The target is an abasic site processing protein from Alphaproteobacteria.

Target sequence: MCNDYRLMVDVASIVEDFAEHKIKIRFGEGAPNLEAREDIKITDTGPIVRTIDGTRDEAELVQRRWSWPGPNKRPVYNLRSEGFNSNRCLIIADGFYEFTDPKDPKKKPKDKWLFTKKDEPIFCIAGVWRETPEVGQAFTMLTMEPGPDIAPYHDRQIVILERNAWADWLDPTVSAKSLIKPLPAGTLAVEHVG

Starting minibinder sequence: SYSFEELYSAYEEALEEADRRGIHVAQEDDESDEELARRLFEESGGDADKFFKKLSKDFNKSDELDEVLYEVKERLRRQ

In silico complex, binder last:
Amino acid sequence: MCNDYRLMVDVASIVEDFAEHKIKIRFGEGAPNLEAREDIKITDTGPIVRTIDGTRDEAELVQRRWSWPGPNKRPVYNLRSEGFNSNRCLIIADGFYEFTDPKDPKKKPKDKWLFTKKDEPIFCIAGVWRETPEVGQAFTMLTMEPGPDIAPYHDRQIVILERNAWADWLDPTVSAKSLIKPLPAGTLAVEHVG
Amino acid sequence: SYSFEELYSAYEEALEEADRRGIHVAQEDDESDEELARRLFEESGGDADKFFKKLSKDFNKSDELDEVLYEVKERLRRQ
């Protein structure tokens, strides 16, 4: 399952992409200087976009911890999308990694694959966030049944939202389930990188 | 094929050993240990290979964790 993602794109480019889709980004906590991150791992901070006061044409970009402590105090880094009821966010990425086991279970290392969305400099992963006493505000990624591009590599995938769904995702009156659907075959590119 | 009790005992042994080795374990869902183990047991049908493979996926995959899971699975088989 996705435990490592990439964001090499700067904040100005993110703001411009959101503005093209009629979402004005605000920086209530100051504009971050997003260094290029080839690897954002569980418990790292990453940029998320979330609504301001339930609006769909304004949102704030904040840096938050990826994962929250679950019932067993372990970081919860993904959440199956069935039946969730939490605050929504858009997790900004330009790539994500999946790992496959070698055919011989004694062999190491695992194969590392980079997935990117064709012809789009960034994409958004559907996320939820919560306030926690242990780590403050944190987010996790939603997962779904795998689409055709991911199915050869994993039996689950992260929920990737098409750009025309970004504002709907931020709108709490729009059904989240209605927006969670597989991407068409050929939407993602895959590269062996490790 | 193993019972739920056998696989859950092995699950707990794996987590205790991972903790002793300082291996950080993360998980996919907001489940308790018993809930997670029950779901993996049901999905695997009591097959130890499937159970531990699914567990590795639910936890963030790492070579260190997979070593612990392999050792615990082999101990279970020798019982």
């Amino acid at each position: 399952m996705c435990n490592d993602y990439r964001l090499m794109v700067d904040v100005a480019s993110i703001v411009e992409d959101f503005a093209e889709h009629k979402i004005k980004i605000r920086f209530g906590e100051g504009a971050p200087n997003l260094e290029a991150r080839e690897d954002i791992k569980i418990t790292d901070t990453g940029p998320i976009v979330r609504t301001i006061d339930g609006t769909r044409d304004e949102a704030e970009l904040v840096q938050r911890r990826w994962s929250w402590p679950g019932p067993n105090k372990r970081p919860v880094y993904n959440l199956r999308s069935e039946g969730f009821n939490s605050n929504r966010c858009l997790i900004i990425a330009d790539g994500f990694y999946e790992f496959t086991d070698p055919k011989d279970p004694k062999k190491k290392p695992k194969d590392k694959w980079l997935f990117t969305k064709k012809d789009e400099p960034i994409f958004c992963i559907a996320g939820v966030w919560r306030e926690t006493p242990e780590v403050g505000q944190a987010f996790t990624m939603l997962t779904m049944e795998p689409g055709p591009d991911i199915a050869p590599y994993h039996d689950r995938q992260i929920v990737i939202l098409e750009r025309n769904a970004w504002a709907d995702w931020l709108d709490p009156t729009v059904s989240a389930k209605s927006l969670i659907k597989p991407l068409p075959a050929g939407t993602l590119a895959v590269e062996h990188v490790g | 094929s193993y019972s739920f009790e056998e696989l859950y005992s092995a699950y707990e042994e794996a987590l205790e050993e991972a903790d002793r080795r300082g291996i950080h374990v993360a998980q996919e869902d907001d489940e308790s240990d018993e809930e997670l183990a029950r779901r993996l047991f049901e999905e695997s049908g009591g097959d130890a290979d499937k159970f531990f493979k699914k567990l590795s996926k639910d936890f963030n995959k790492s070579d260190e964790l997979d070593e612990v899971l392999y050792e615990v699975k082999e101990r279970l088989r020798r019982q």

All structures and effects described here were computed, not measured in experiments.

## Design 1: E28Q/D63E

The predicted effect of E28Q/D63E on binding was about neutral. In the binder's loop, Gln28 lay against target Met1, Tyr77 and Asn78 as glutamate had, and added a backbone hydrogen bond with target Leu79. In helix 4, Glu63 traded aspartate's salt bridge with target Lys110 for packing and a hydrogen bond to its backbone. Gains and losses may have cancelled, and the starting design was kept.

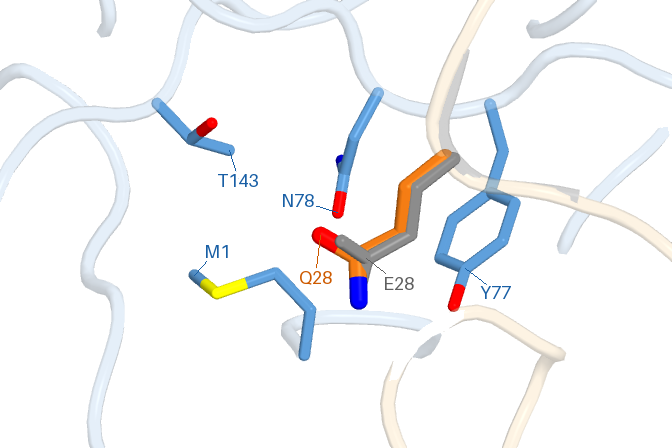
E28Q beside target Met1, Tyr77, Asn78 and Thr143, with the old side chain gray, the new one orange and target residues blue. These views use one predicted model apiece and draw its polar contacts as dashes; some don't hold up in repeat predictions, and the text doesn't count them.

## Design 2: S32T/R77K

Modelled binding after S32T/R77K was stronger. Binder Ser32, in the loop, had only grazed target Pro71 and Asn72, whereas threonine, with its extra methyl group, rested against the proline. Binder position 77, in helix 4, made no lasting target contact either way. The new packing is a plausible cause, but the changes were not separated. Both were carried forward.

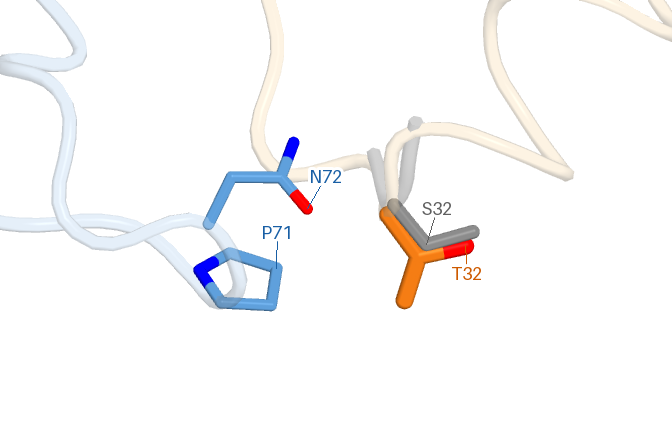
S32T with target Pro71 and Asn72.

## Design 3: A26V/E28L

Once A26V/E28L was introduced, the predicted interaction weakened. Binder Val26 touched the same target residues as alanine: Ile42, Pro75 and Tyr77. Binder Leu28 lost glutamate's hydrogen bond to the backbone of target Met1 and its contact with target Tyr77. Either added bulk or the missing polar group could be responsible, and the pair was dropped.

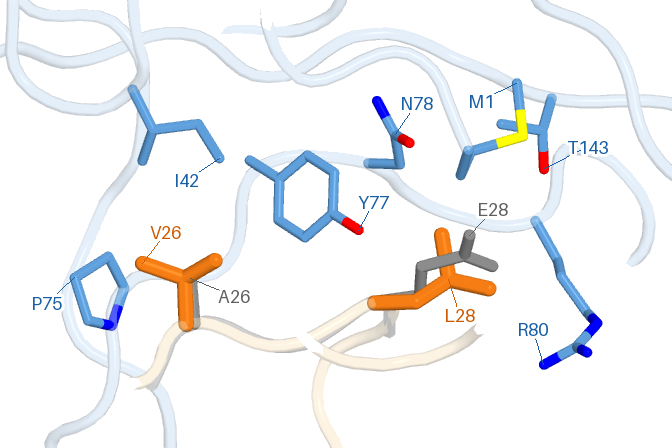
A26V/E28L among target residues including Met1, Ile42, Pro75, Tyr77 and Asn78.

## Design 4: D29Q

With D29Q, predicted affinity fell far below that of the best design so far. Asp29, in the binder's loop, had held target Arg80 through a salt bridge, packing and a hydrogen bond to its backbone. The variant could not be placed reliably on the target, so blaming the lost charge is an inference from the old contacts. Aspartate stayed.

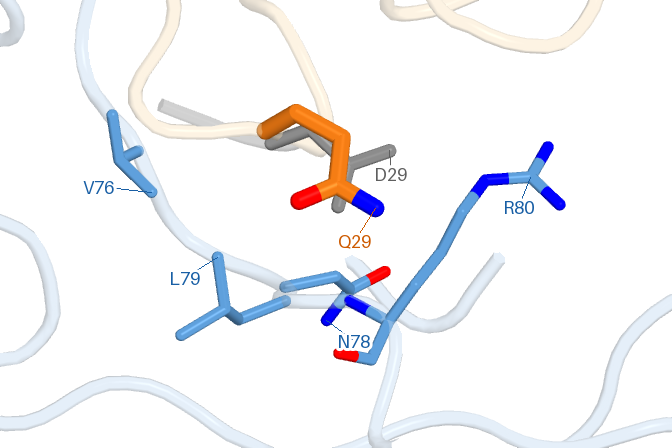
D29Q with target Val76, Asn78, Leu79 and Arg80.

## Design 5: A18I/F59M

Per the model, A18I/F59M boosted affinity. In binder helix 3, Phe59 had made a backbone hydrogen bond to target Tyr77, while the more flexible methionine leaned on target Arg74. Binder Ile18, in helix 1, had no persistent target contact, like the alanine before it. Elsewhere, binder Tyr11 and Glu28 gained hydrogen bonds as some packing disappeared. Neither change can take sole credit, and both were kept.

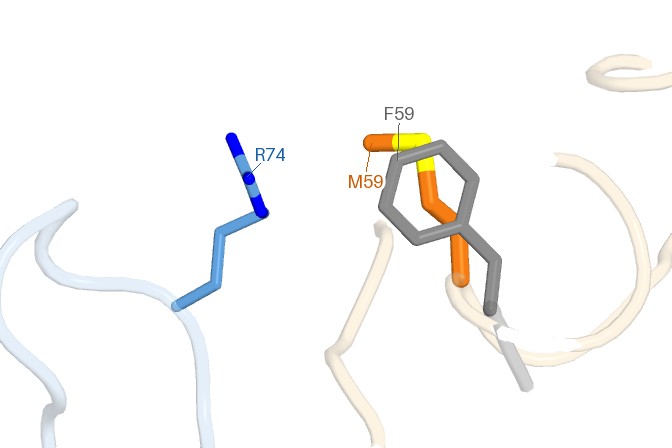
F59M next to target Arg74.

## Design 6: D30E

Upon D30E, the complex was predicted to form less readily. The longer binder side chain kept the salt bridge with target Arg130 and also reached target Trp68, Pro71 and Val76. However, binder Glu28, Asp29 and Asp33 each lost a hydrogen bond involving backbone atoms. Accommodating one more methylene may have pulled the surrounding loop out of position, outweighing the local gains. The change was discarded.

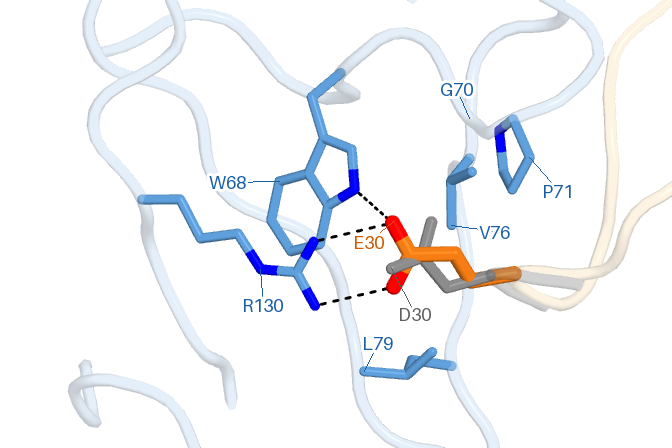
D30E with target Trp68, Gly70, Pro71, Val76, Leu79 and Arg130.

## Design 7: D29V

The computed effect of D29V on binding was strongly unfavorable. Valine's branched, nonpolar side chain can supply neither the salt bridge nor the hydrogen bond that binder Asp29 made with target Arg80. That probably mattered, though no dependable bound structure emerged to check it against. Aspartate was retained.

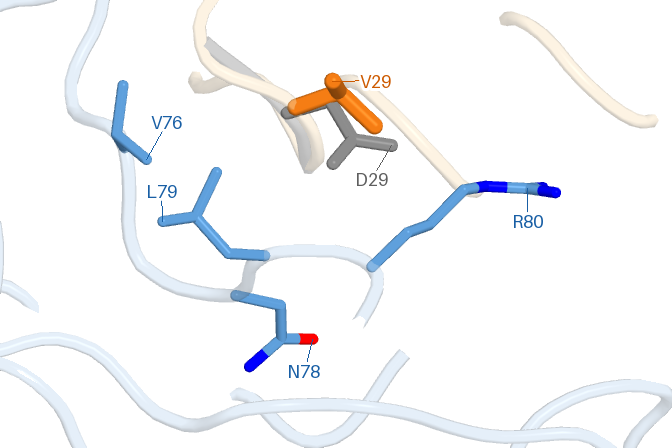
D29V with target Val76, Asn78, Leu79 and Arg80.

## Design 8: D30G/D33T

Predicted binding after D30G/D33T was much weaker. Binder Asp30 had paired with target Arg130, while Asp33, in binder helix 2, had paired with target Arg74 and hydrogen-bonded to target Asn72. The variant's position on the target was uncertain. Removing two negative charges from an arginine-rich site is a likely cause, and glycine may also have loosened the loop. Neither change was kept.

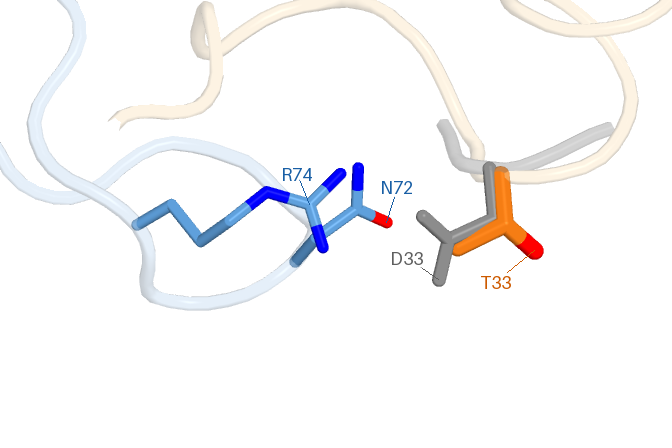
D33T laid onto the earlier design's pose, beside target Asn72 and Arg74.

## Design 9: D58Q

Once D58Q was introduced, the modelled interaction strengthened greatly. Asp58, in binder helix 3, had only brushed target Tyr77, and glutamine made no stable target contact, so direct contacts do not explain the gain. Binder Glu28 and Asp29 picked up hydrogen bonds with target Asn78, although others were lost. Removing the charge perhaps let the acidic loop settle differently. This became the best design so far.

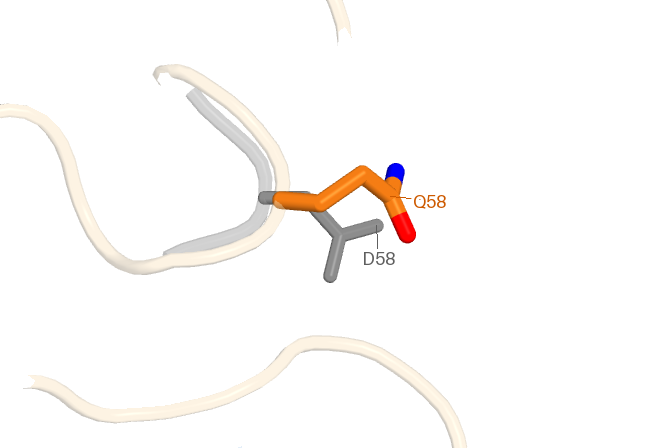
D58Q, with no target residue near enough to be drawn.

## Design 10: L15F/E31R

L15F/E31R left predicted affinity far below that of the best design so far. In binder helix 1, Phe15 made fuller contact with target Arg74 than leucine had. Binder Arg31 kept the loop's backbone hydrogen bond to target Asn72 but lost glutamate's salt bridge with target Arg80. Reversing a charge near that arginine is the likelier culprit, though it was not tested alone. Both changes were dropped.

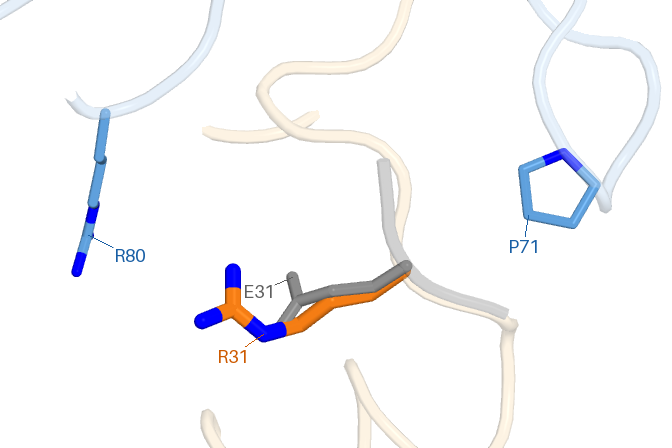
E31R with target Pro71 and Arg80.

## Design 11: D29Q

Per the model, D29Q, now on a binder that also carried A18I/F59M and D58Q, sharply lowered affinity. This time the contacts could be read. Binder Gln29 still lay against target Arg80 and hydrogen-bonded to its backbone, but the salt bridge was gone, as was the one from binder Glu31. This suggests that polarity alone cannot replace the negative charge here. Aspartate stayed.

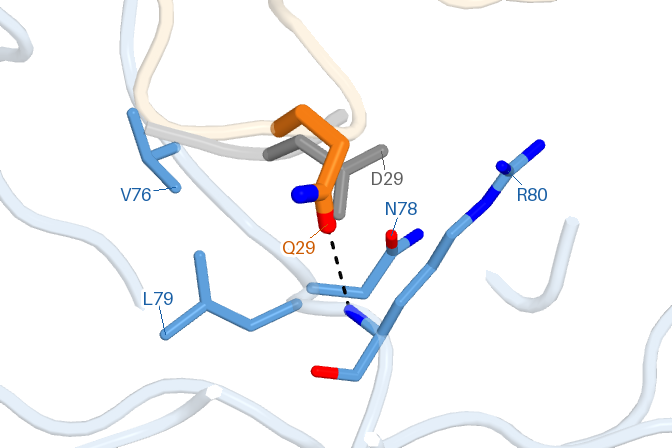
D29Q beside target Val76, Asn78, Leu79 and Arg80.

## Design 12: T32I/R39M

Upon T32I/R39M, the complex was expected to form far less readily. Binder Thr32 had rested on target Pro71, and Arg39, in binder helix 2, had lain against target Arg80 despite their like charges. Removing that repulsion looks helpful on paper, but the binder's arginine may have supported its own acidic loop, or isoleucine may have been too bulky. With no trustworthy placement of the variant, the cause stayed open. The pair was discarded.

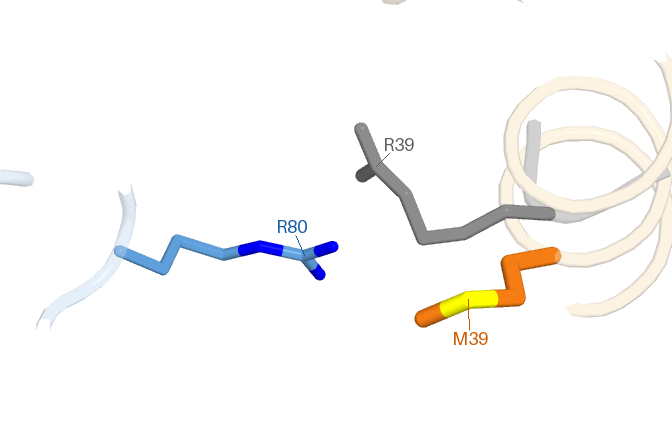
R39M laid onto the earlier design's pose, next to target Arg80.

## Design 13: E28Y/N60L

The predicted effect of E28Y/N60L on binding was highly unfavorable. Binder Tyr28 hydrogen-bonded to target Thr143 and Arg156, giving up glutamate's bonds to target Tyr77 and Asn78. Binder Leu60, in the loop after helix 3, touched target Ile42 but lost asparagine's hydrogen bond to target Asn3 and its contact with Tyr77. The salt bridge from binder Lys57 to target Asp155 also vanished. The new contacts apparently could not replace the old polar network, and neither change was kept.

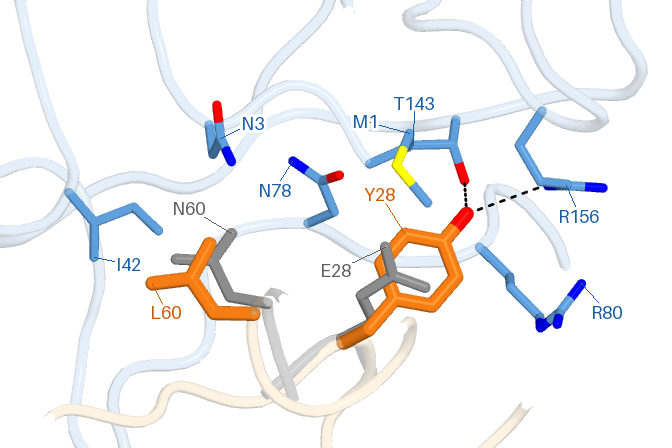
E28Y/N60L among target residues including Met1, Asn3, Ile42, Asn78, Thr143 and Arg156.

## Design 14: L15A/A26L

Computed binding after L15A/A26L was much weaker. Binder position 15 only skimmed target Arg74 before and after, and binder Leu26 had the same neighbors as alanine. Along the binder chain, however, Glu28, Glu31 and Asp33 lost hydrogen bonds. A larger residue at position 26 may displace the loop, which would also fit design 3, although both designs included another change. The pair was dropped.

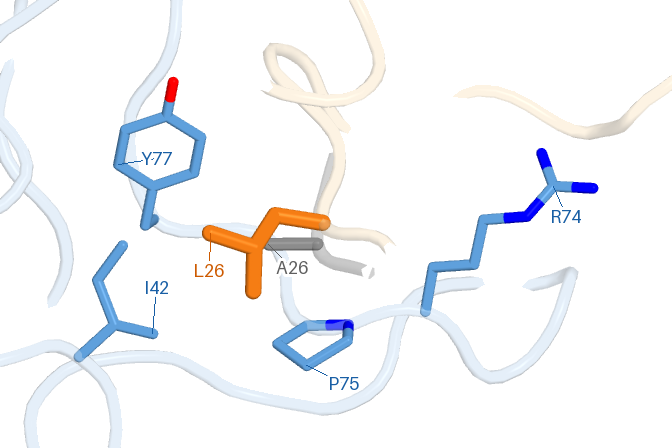
A26L with target Ile42, Arg74, Pro75 and Tyr77.

## Design 15: N60M

Once N60M was introduced, the predicted interaction weakened greatly. Binder Met60 kept the packing against target Asn3 and Tyr77 and added Ile42, but lost the hydrogen bond to Asn3. Binder Glu28 and Asp33 lost hydrogen bonds too. Together with the leucine in design 13, this suggests that asparagine's amide is worth more here than added hydrophobic contact. Asparagine stayed.

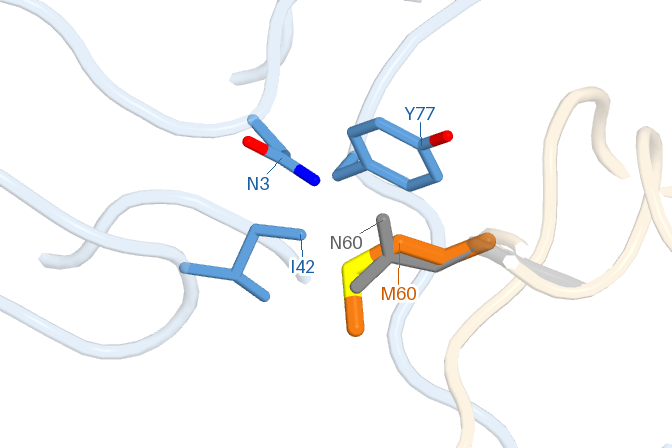
N60M with target Asn3, Ile42 and Tyr77.

## The final design and what the predictions favor

The best overall was design 9, which carried A18I/S32T/D58Q/F59M/R77K and was predicted to bind far better than the start.

Final sequence: SYSFEELYSAYEEALEEIDRRGIHVAQEDDETDEELARRLFEESGGDADKFFKKLSKQMNKSDELDEVLYEVKERLKRQ

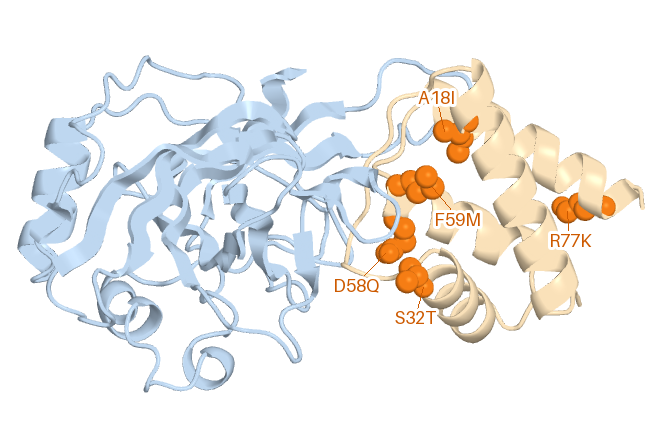
The whole final complex, with the target pale blue, the binder pale orange and side chains that differ from the start as orange spheres.

In the confidently modelled final complex, binder residues 25 to 33 carried most of the interface, with Gln27 and Asp29 pairing backbone to backbone with target Pro75, Tyr77 and Asn78. The predictions favor acidic side chains along this stretch: binder Asp29 and Glu31 for target Arg80, binder Asp30 for target Arg130, and binder Asp33 for target Arg74. Single changes support aspartate at positions 29 and 30. Paired changes point less firmly to a small Ala26, a polar Glu28 or Gln28, and Thr32 on the binder.

Further along the binder, the predictions favor neutral glutamine at 58 and asparagine at 60 to hydrogen-bond with target Asn3. Binder Met59 against target Arg74 came with an improvement, while binder Lys57 and Asp63 supplied salt bridges to target Asp155 and Lys110.

The predictions argue against removing or reversing the negative charges facing the target's arginines, lengthening binder Asp30, making position 60 hydrophobic and, more tentatively, enlarging position 26. They generally favor preserving the loop's hydrogen bonds over adding contacts from a bigger side chain.